# Mutations in a minibinder against a GIY-YIG nuclease

The target was a GIY-YIG nuclease family protein from Bacillota, or possibly one domain of it.

Target sequence: MEKHSRKELKEQYKNRVVIGGVYCIKCNANGRMWIKSTKDMQSVKKRFEFFTETNTCPEMCMFAEWNQYGSETFSFAVLEELKKGETQTEREFSDDIDALLEMWIESKDSKI

Starting binder: SNEPLQRLIGVVKALLDSGKALQPEDRAQAKAVKAEARRQGELTPGLERYADGVIDMAGSDLDDPDVVDAHLDRLLEIFRDIIRAQ

Modelled complex:
């Protein structure tokens, strides 16, 4: 019979899959794009939905386009997902996401 | 008027930008908006539910993304109900 603590067993069963990655917010009126990363893709999707439906500018760097063109011209797209490994530390996961973000930023810049 | 609702959305934005577990200033601001809306006769049932939701969010563990997501889901549903009733 297992000797694991009751707390350890509950945490194993309650642990959710952690999916981060790289996403893009785009103003479709002028084509401007902001490529960003996250350790929790569902969280940033939820925030984007809240911001657009309530007409709340997500970040100051988007303010000019948000006010000029309106929230309905903005879209969210997942560029690439990374699933956190069961044995991967938070630092290792963050490092992998950072590397992925740099790759996507370089890819965007080389296609100008 | 939608002014009290817009102020409460502003509190939610501040909570999201901070991400801290306890934010007594934001909580107090949400309570003040609710109280003023009541005094002005502008506290509809929907606005009251929204205000109470923001007050509850301000007292929650916003370091936990599942907690944040749950608050945003609820607030957005109430917001949609408010808009549909107008």
């Amino acid at each position: 019979m297992e000797k694991h603590s009751r707390k350890e067993l509950k945490e194993q069963y309650k642990n959710r899959v952690v999916i981060g990655g790289v996403y893009c917010i785009k103003c479709n009126a002028n084509g401007r794009m902001w490529i960003k990363s996250t350790k929790d893709m569902q969280s940033v999707k939820k925030r984007f939905e809240f911001f657009t439906e309530t007409n709340t500018c997500p970040e100051m760097c988007m303010f000019a386009e948000w006010n000029q063109y309106g929230s309905e011209t903005f879209s969210f797209a997942v560029l690439e997902e990374l699933k956190k490994g069961e044995t991967q530390t938070e630092r290792e996961f963050s490092d992998d996401i950072d590397a992925l973000l740099e790759m996507w930023i370089e890819s965007k810049d080389s296609k100008i | 008027s939608n002014e009290p609702l817009q102020r409460l959305i502003g509190v939610v934005k501040a909570l999201l930008d901070s991400g801290k577990a306890l934010q007594p200033e934001d909580r107090a601001q949400a309570k003040a908006v609710k109280a003023e809306a009541r005094r002005q006769g502008e506290l509809t049932p929907g606005l009251e539910r929204y205000a109470d939701g923001v007050i509850d969010m301000a007292g929650s563990d916003l370091d936990d993304p599942d907690v944040v997501d749950a608050h945003l889901d609820r607030l957005l549903e109430i917001f949609r109900d408010i808009i549909r009733a107008q």

All structures and changes in binding described here were predicted by computation, and none was measured.

## 1. Position 13

Glutamine in place of the binder's Lys13, in helix 1, weakened predicted binding. Lysine had rested against target Phe51, Thr56 and Pro58 and hydrogen-bonded to the Pro58 backbone. Glutamine retained Phe51 and bonded to the Cys57 backbone instead, but was perhaps too short to lie along the target's loop.

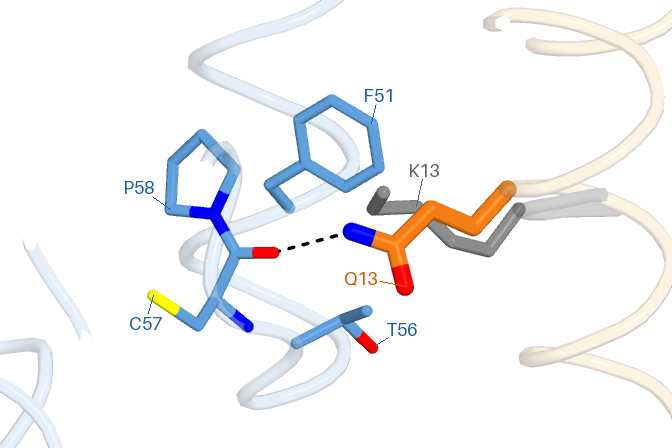
Glutamine in place of Lys13 beside target Phe51, Thr56, Cys57 and Pro58, with the old side chain gray, the new one orange and target residues blue. The close-ups each come from a single predicted structure, whose polar contacts are dashed; the text goes by what most predictions agree on, which may be fewer bonds.

## 2. Position 75

Alanine in place of Leu75, in helix 4, caused a large predicted loss. Leucine had only grazed target Phe50, and alanine made no lasting contact. The binder shifted, its Lys13 leaving target Phe51 and Pro58 for Phe50 and Thr56. Leucine may have served mainly to hold the binder's helices in position.

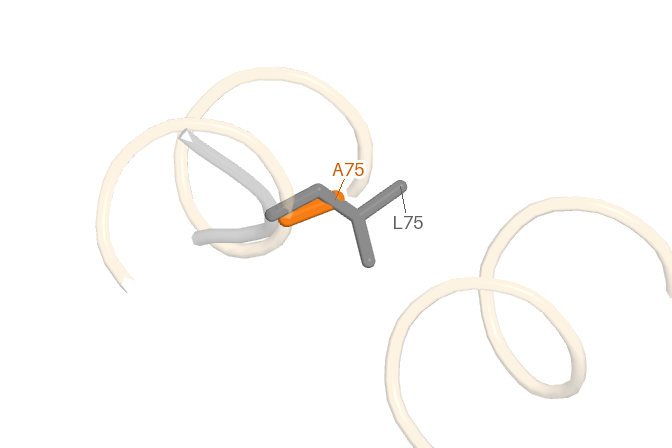
Alanine in place of Leu75, with the old binder overlaid on the new pose.

## 3. Position 79

Histidine in place of Phe79, in helix 4, was predicted to be harmless but brought no gain. The smaller ring stayed against target Thr54 and lost Glu53, a contact that appeared dispensable. The starting design remained the running best.

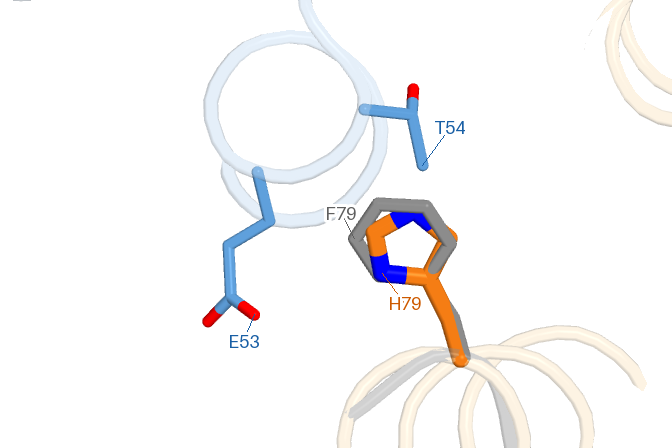
Histidine in place of Phe79 near target Glu53 and Thr54, with the old binder overlaid on the new pose.

## 4. Positions 66, 72 and 80

With tyrosine in place of Asp66, isoleucine in place of Leu72 and lysine in place of Arg80, the binder was less likely to bind, by the model. All lay in helix 4. Tyrosine gave up the salt bridge to target Arg16, while isoleucine kept target Lys46 and Phe50 but lost Arg47. Lysine, though still positive, only brushed target Glu53, where arginine had bridged Glu49 and Glu53. The loss could not be assigned to any single mutation.

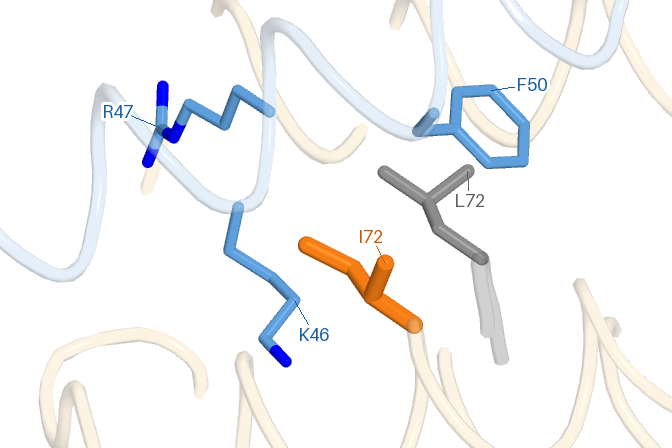
Isoleucine in place of Leu72 beside target Lys46, Arg47 and Phe50.

## 5. Position 74

Glutamate in place of Arg74, in helix 4, left predicted binding about the same. Arginine had made no persistent contact, whereas glutamate formed a salt bridge with target Arg6. An exposed ion pair may barely repay the cost of displacing water. The mutation was not kept.

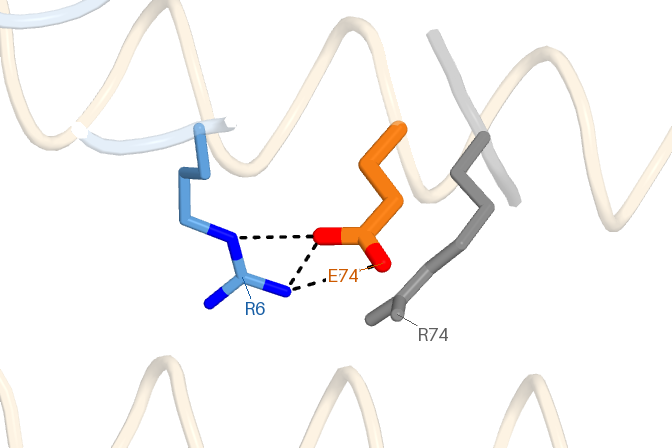
Glutamate in place of Arg74 near target Arg6.

## 6. Position 69

Leucine in place of Asp69, in helix 4, produced a predicted gain. Aspartate had packed only against target Lys46, while leucine also reached Tyr13, Arg16, Gln42 and Ser43. Nearby, the binder's Asp66 and Asp73 engaged target Tyr13, and its Val67 met target Lys10. A nonpolar side chain probably suited the tyrosine ring and the hydrocarbon stems of the surrounding residues. This mutant became the running best.

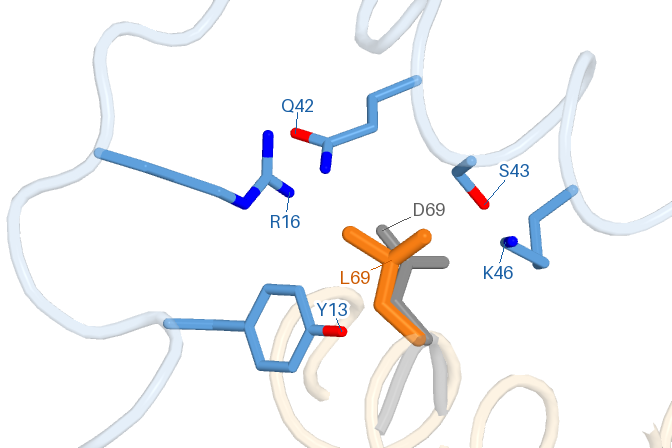
Leucine in place of Asp69 among target Tyr13, Arg16, Gln42, Ser43 and Lys46, with the old binder overlaid on the new pose.

## 7. Positions 26, 65 and 74

Predicted binding was stronger again with glutamine in place of Asp26, alanine in place of Pro65 and glutamate in place of Arg74. Position 26, in helix 2, had no stable target contact before or after, and position 65, in helix 4, made only glancing ones. Glu74 traded arginine's contact with target His4 for packing and a salt bridge with Arg6. The binder's Ala70, His71 and Asp73 also settled against target Lys10, Arg6 and Leu9, respectively.

Because Glu74 alone had been neutral in the starting design, the gain could not be credited to it. All three mutations joined Leu69 in the running best.

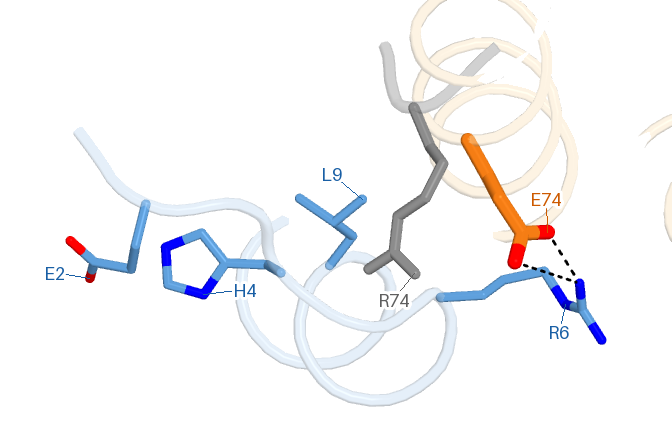
Glutamate in place of Arg74 near target Glu2, His4, Arg6 and Leu9.

## 8. Position 79

Histidine in place of Phe79, now in the updated binder, made no appreciable difference to predicted binding. As before, the ring kept target Thr54 and lost Glu53, suggesting that this site tolerated some polarity. Phenylalanine was retained.

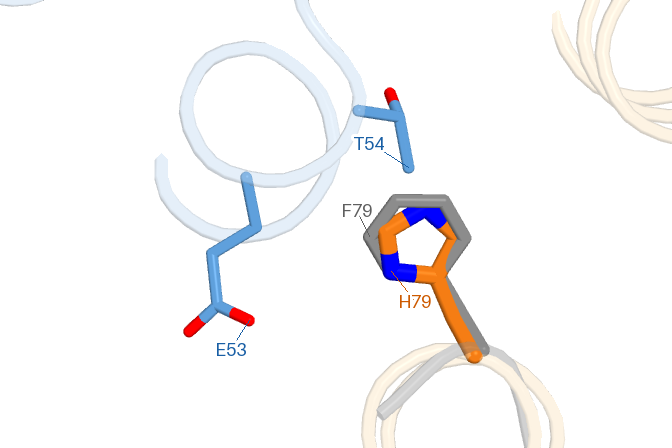
Histidine in place of Phe79 beside target Glu53 and Thr54.

## 9. Position 83

Methionine in place of Ile83, near the end of helix 4, gave neither a predicted gain nor a loss. Neither side chain made sustained contact with the target, and isoleucine stayed.

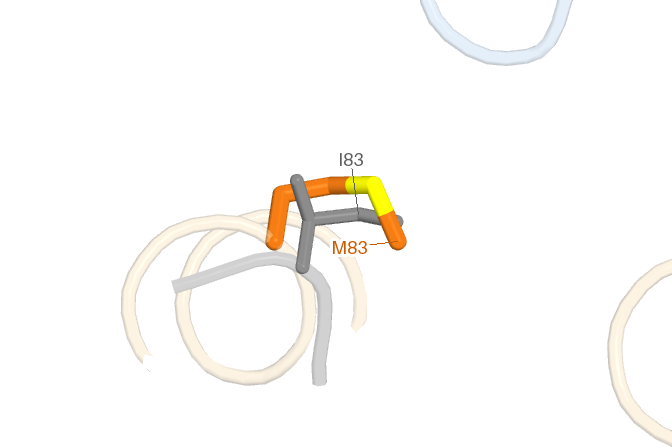
Methionine in place of Ile83, with no target residue close enough to be drawn.

## 10. Position 66

Tyrosine in place of Asp66, this time alone, made the binder far less likely to bind, by the model. Aspartate had lain against target Tyr13 and paired with Arg16. The mutant could not be placed reliably, so its contacts were unknown. Removing the charge and adding a bulky ring could both have contributed.

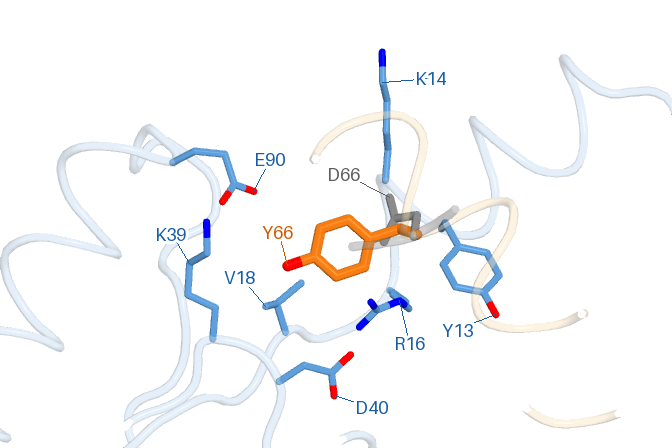
Tyrosine in place of Asp66, shown with target residues including Tyr13, Lys14, Arg16 and Asp40.

## 11. Position 69

A large predicted loss followed from glutamate in place of Leu69. Glutamate hydrogen-bonded to target Gln42 and still touched Lys46, but lost Tyr13 and Ser43. The binder's Ala70 and Asp73 also came away from target Leu9. As with the original aspartate, a carboxylate seemed a poor substitute for nonpolar packing, despite the positive charges nearby.

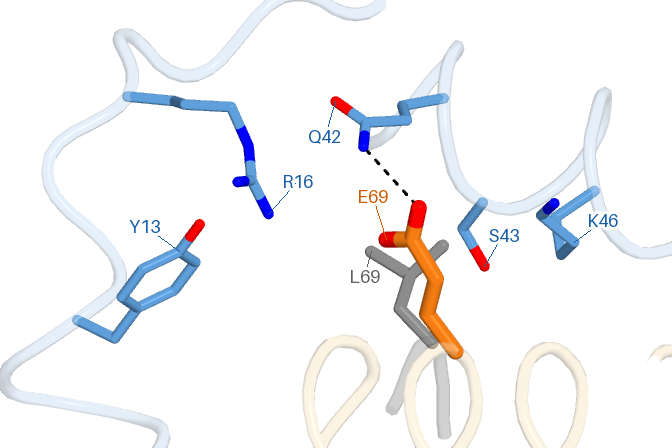
Glutamate in place of Leu69 among target Tyr13, Arg16, Gln42, Ser43 and Lys46.

## 12. Position 77

Tyrosine in place of Glu77, in helix 4, was predicted to be very harmful. Glutamate had rested against target Lys3. Tyrosine packed against target Lys46 and Phe50 and hydrogen-bonded to Glu49, but did so with the binder in a different pose. These contacts apparently did not make up for leaving the earlier arrangement.

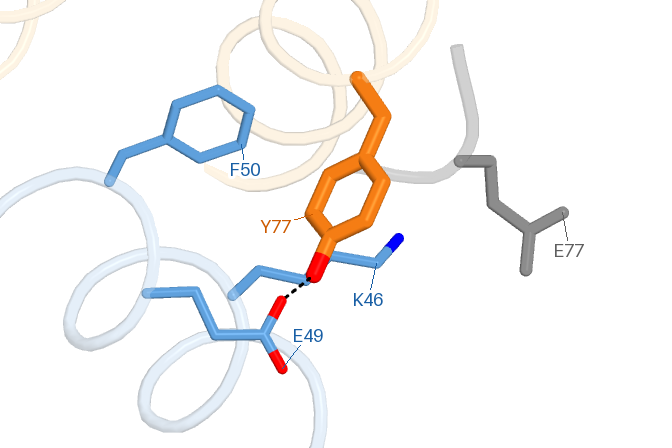
Tyrosine in place of Glu77 beside target Lys46, Glu49 and Phe50, with the old binder overlaid on the new pose.

## 13. Position 71

Predicted binding was much weaker with asparagine in place of His71, in helix 4, and the binder's placement became uncertain. Histidine had packed against target Arg6. Asparagine lacks the ring and is less suited to a helix, but the contacts alone did not explain so large an effect.

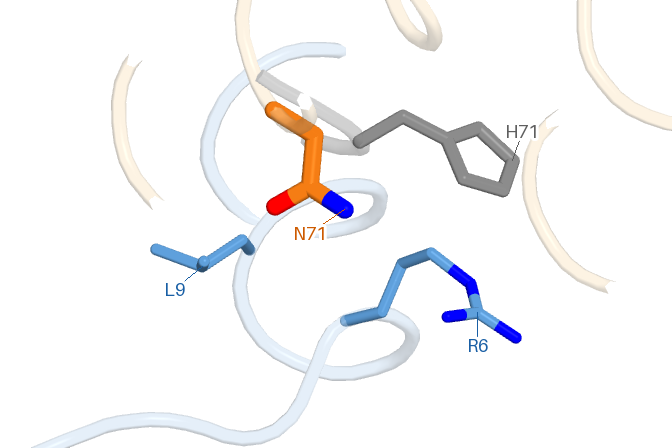
Asparagine in place of His71 near target Arg6 and Leu9, with the mutant overlaid on the earlier pose.

## 14. Position 80

Valine in place of Arg80 brought a large predicted loss, with no dependable pose. Arginine had formed salt bridges with target Glu49 and Glu53, which a short, uncharged side chain could not reproduce. Arginine's reach and broad charged group probably suited this acidic patch, consistent with lysine's failure to keep the bridges in mutant 4.

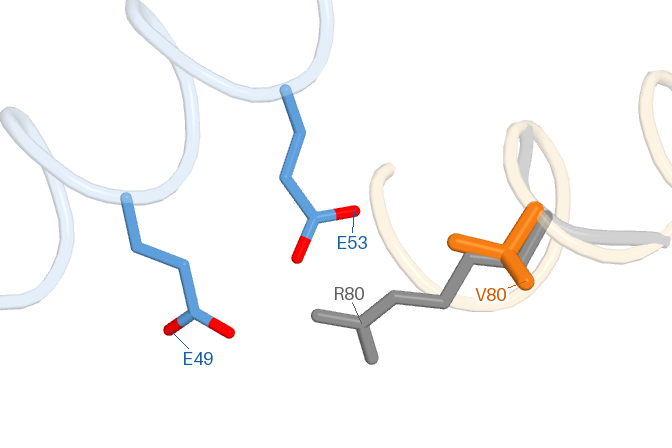
Valine in place of Arg80 near target Glu49 and Glu53, with the mutant overlaid on the earlier pose.

## 15. Position 9

Valine in place of Ile9, in helix 1, was neutral in the prediction. The smaller branched side chain still packed against target Phe50 and Thr54, although the binder's Phe79 lost target Glu53. The running best kept isoleucine.

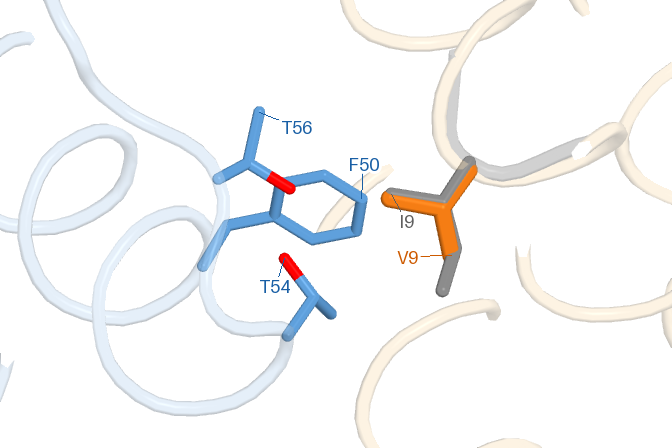
Valine in place of Ile9 beside target Phe50, Thr54 and Thr56.

## 16. Positions 69, 73 and 77

Aspartate in place of Leu69, glutamate in place of Asp73 and tyrosine in place of Glu77 together weakened predicted binding. Asp69 gained a salt bridge to target Arg16 and a hydrogen bond to Ser43, but lost Tyr13 and Gln42 and sat near the like-charged Asp40. Glu73, also in helix 4, preserved the polar bonds to target Tyr13 and Lys46 but lost its packing against them and Leu9. Tyr77 made no lasting contact.

Reduced packing was a plausible cause, though the individual effects were not separable. The contacts did not explain why the loss was milder than with Tyr77 alone.

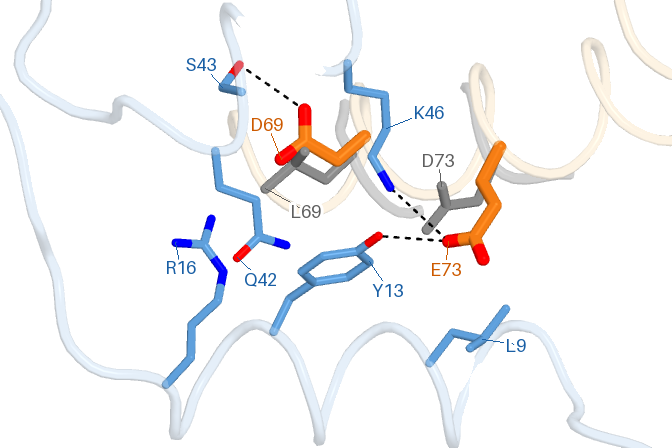
Aspartate in place of Leu69 and glutamate in place of Asp73 near target Leu9, Tyr13, Arg16, Gln42, Ser43 and Lys46.

## The final design and the target's preferences

Mutant 7 was the best overall, carrying Gln26, Ala65, Leu69 and Glu74. Its interface was modelled with confidence, and it was predicted to bind more strongly than the starting design.

Final binder: SNEPLQRLIGVVKALLDSGKALQPEQRAQAKAVKAEARRQGELTPGLERYADGVIDMAGSDLDDADVVLAHLDELLEIFRDIIRAQ

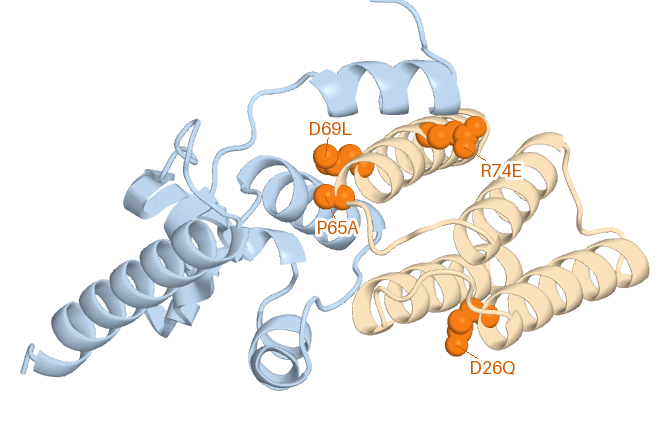
The final complex, with the target pale blue, the binder pale orange and side chains that differ from the start as orange spheres.

The predictions favored a nonpolar side chain at binder position 69, against target Tyr13, Gln42, Ser43 and Lys46. Leucine there was the only mutation to give a predicted gain alone. The binder's Ile9, Val12, Leu16, Leu72 and Leu76 covered the area around target Phe50 and Phe51, and Leu75 appeared to need its bulk despite little direct contact. Valine at position 9 and histidine at position 79 were tolerated.

Around this packing, the predictions favored keeping the binder's Asp66 opposite target Arg16, Arg80 opposite Glu49 and Glu53, His71 against Arg6, and the long Lys13 along the loop at Pro58. Binder Asp73 linked target Tyr13 and Lys46 but was never changed alone, and Glu74 paired with target Arg6 without a demonstrated benefit of its own. The predictions argued against acidic residues at position 69, tyrosine at 66 or 77, and the smaller side chains tried at 13, 71, 75 and 80.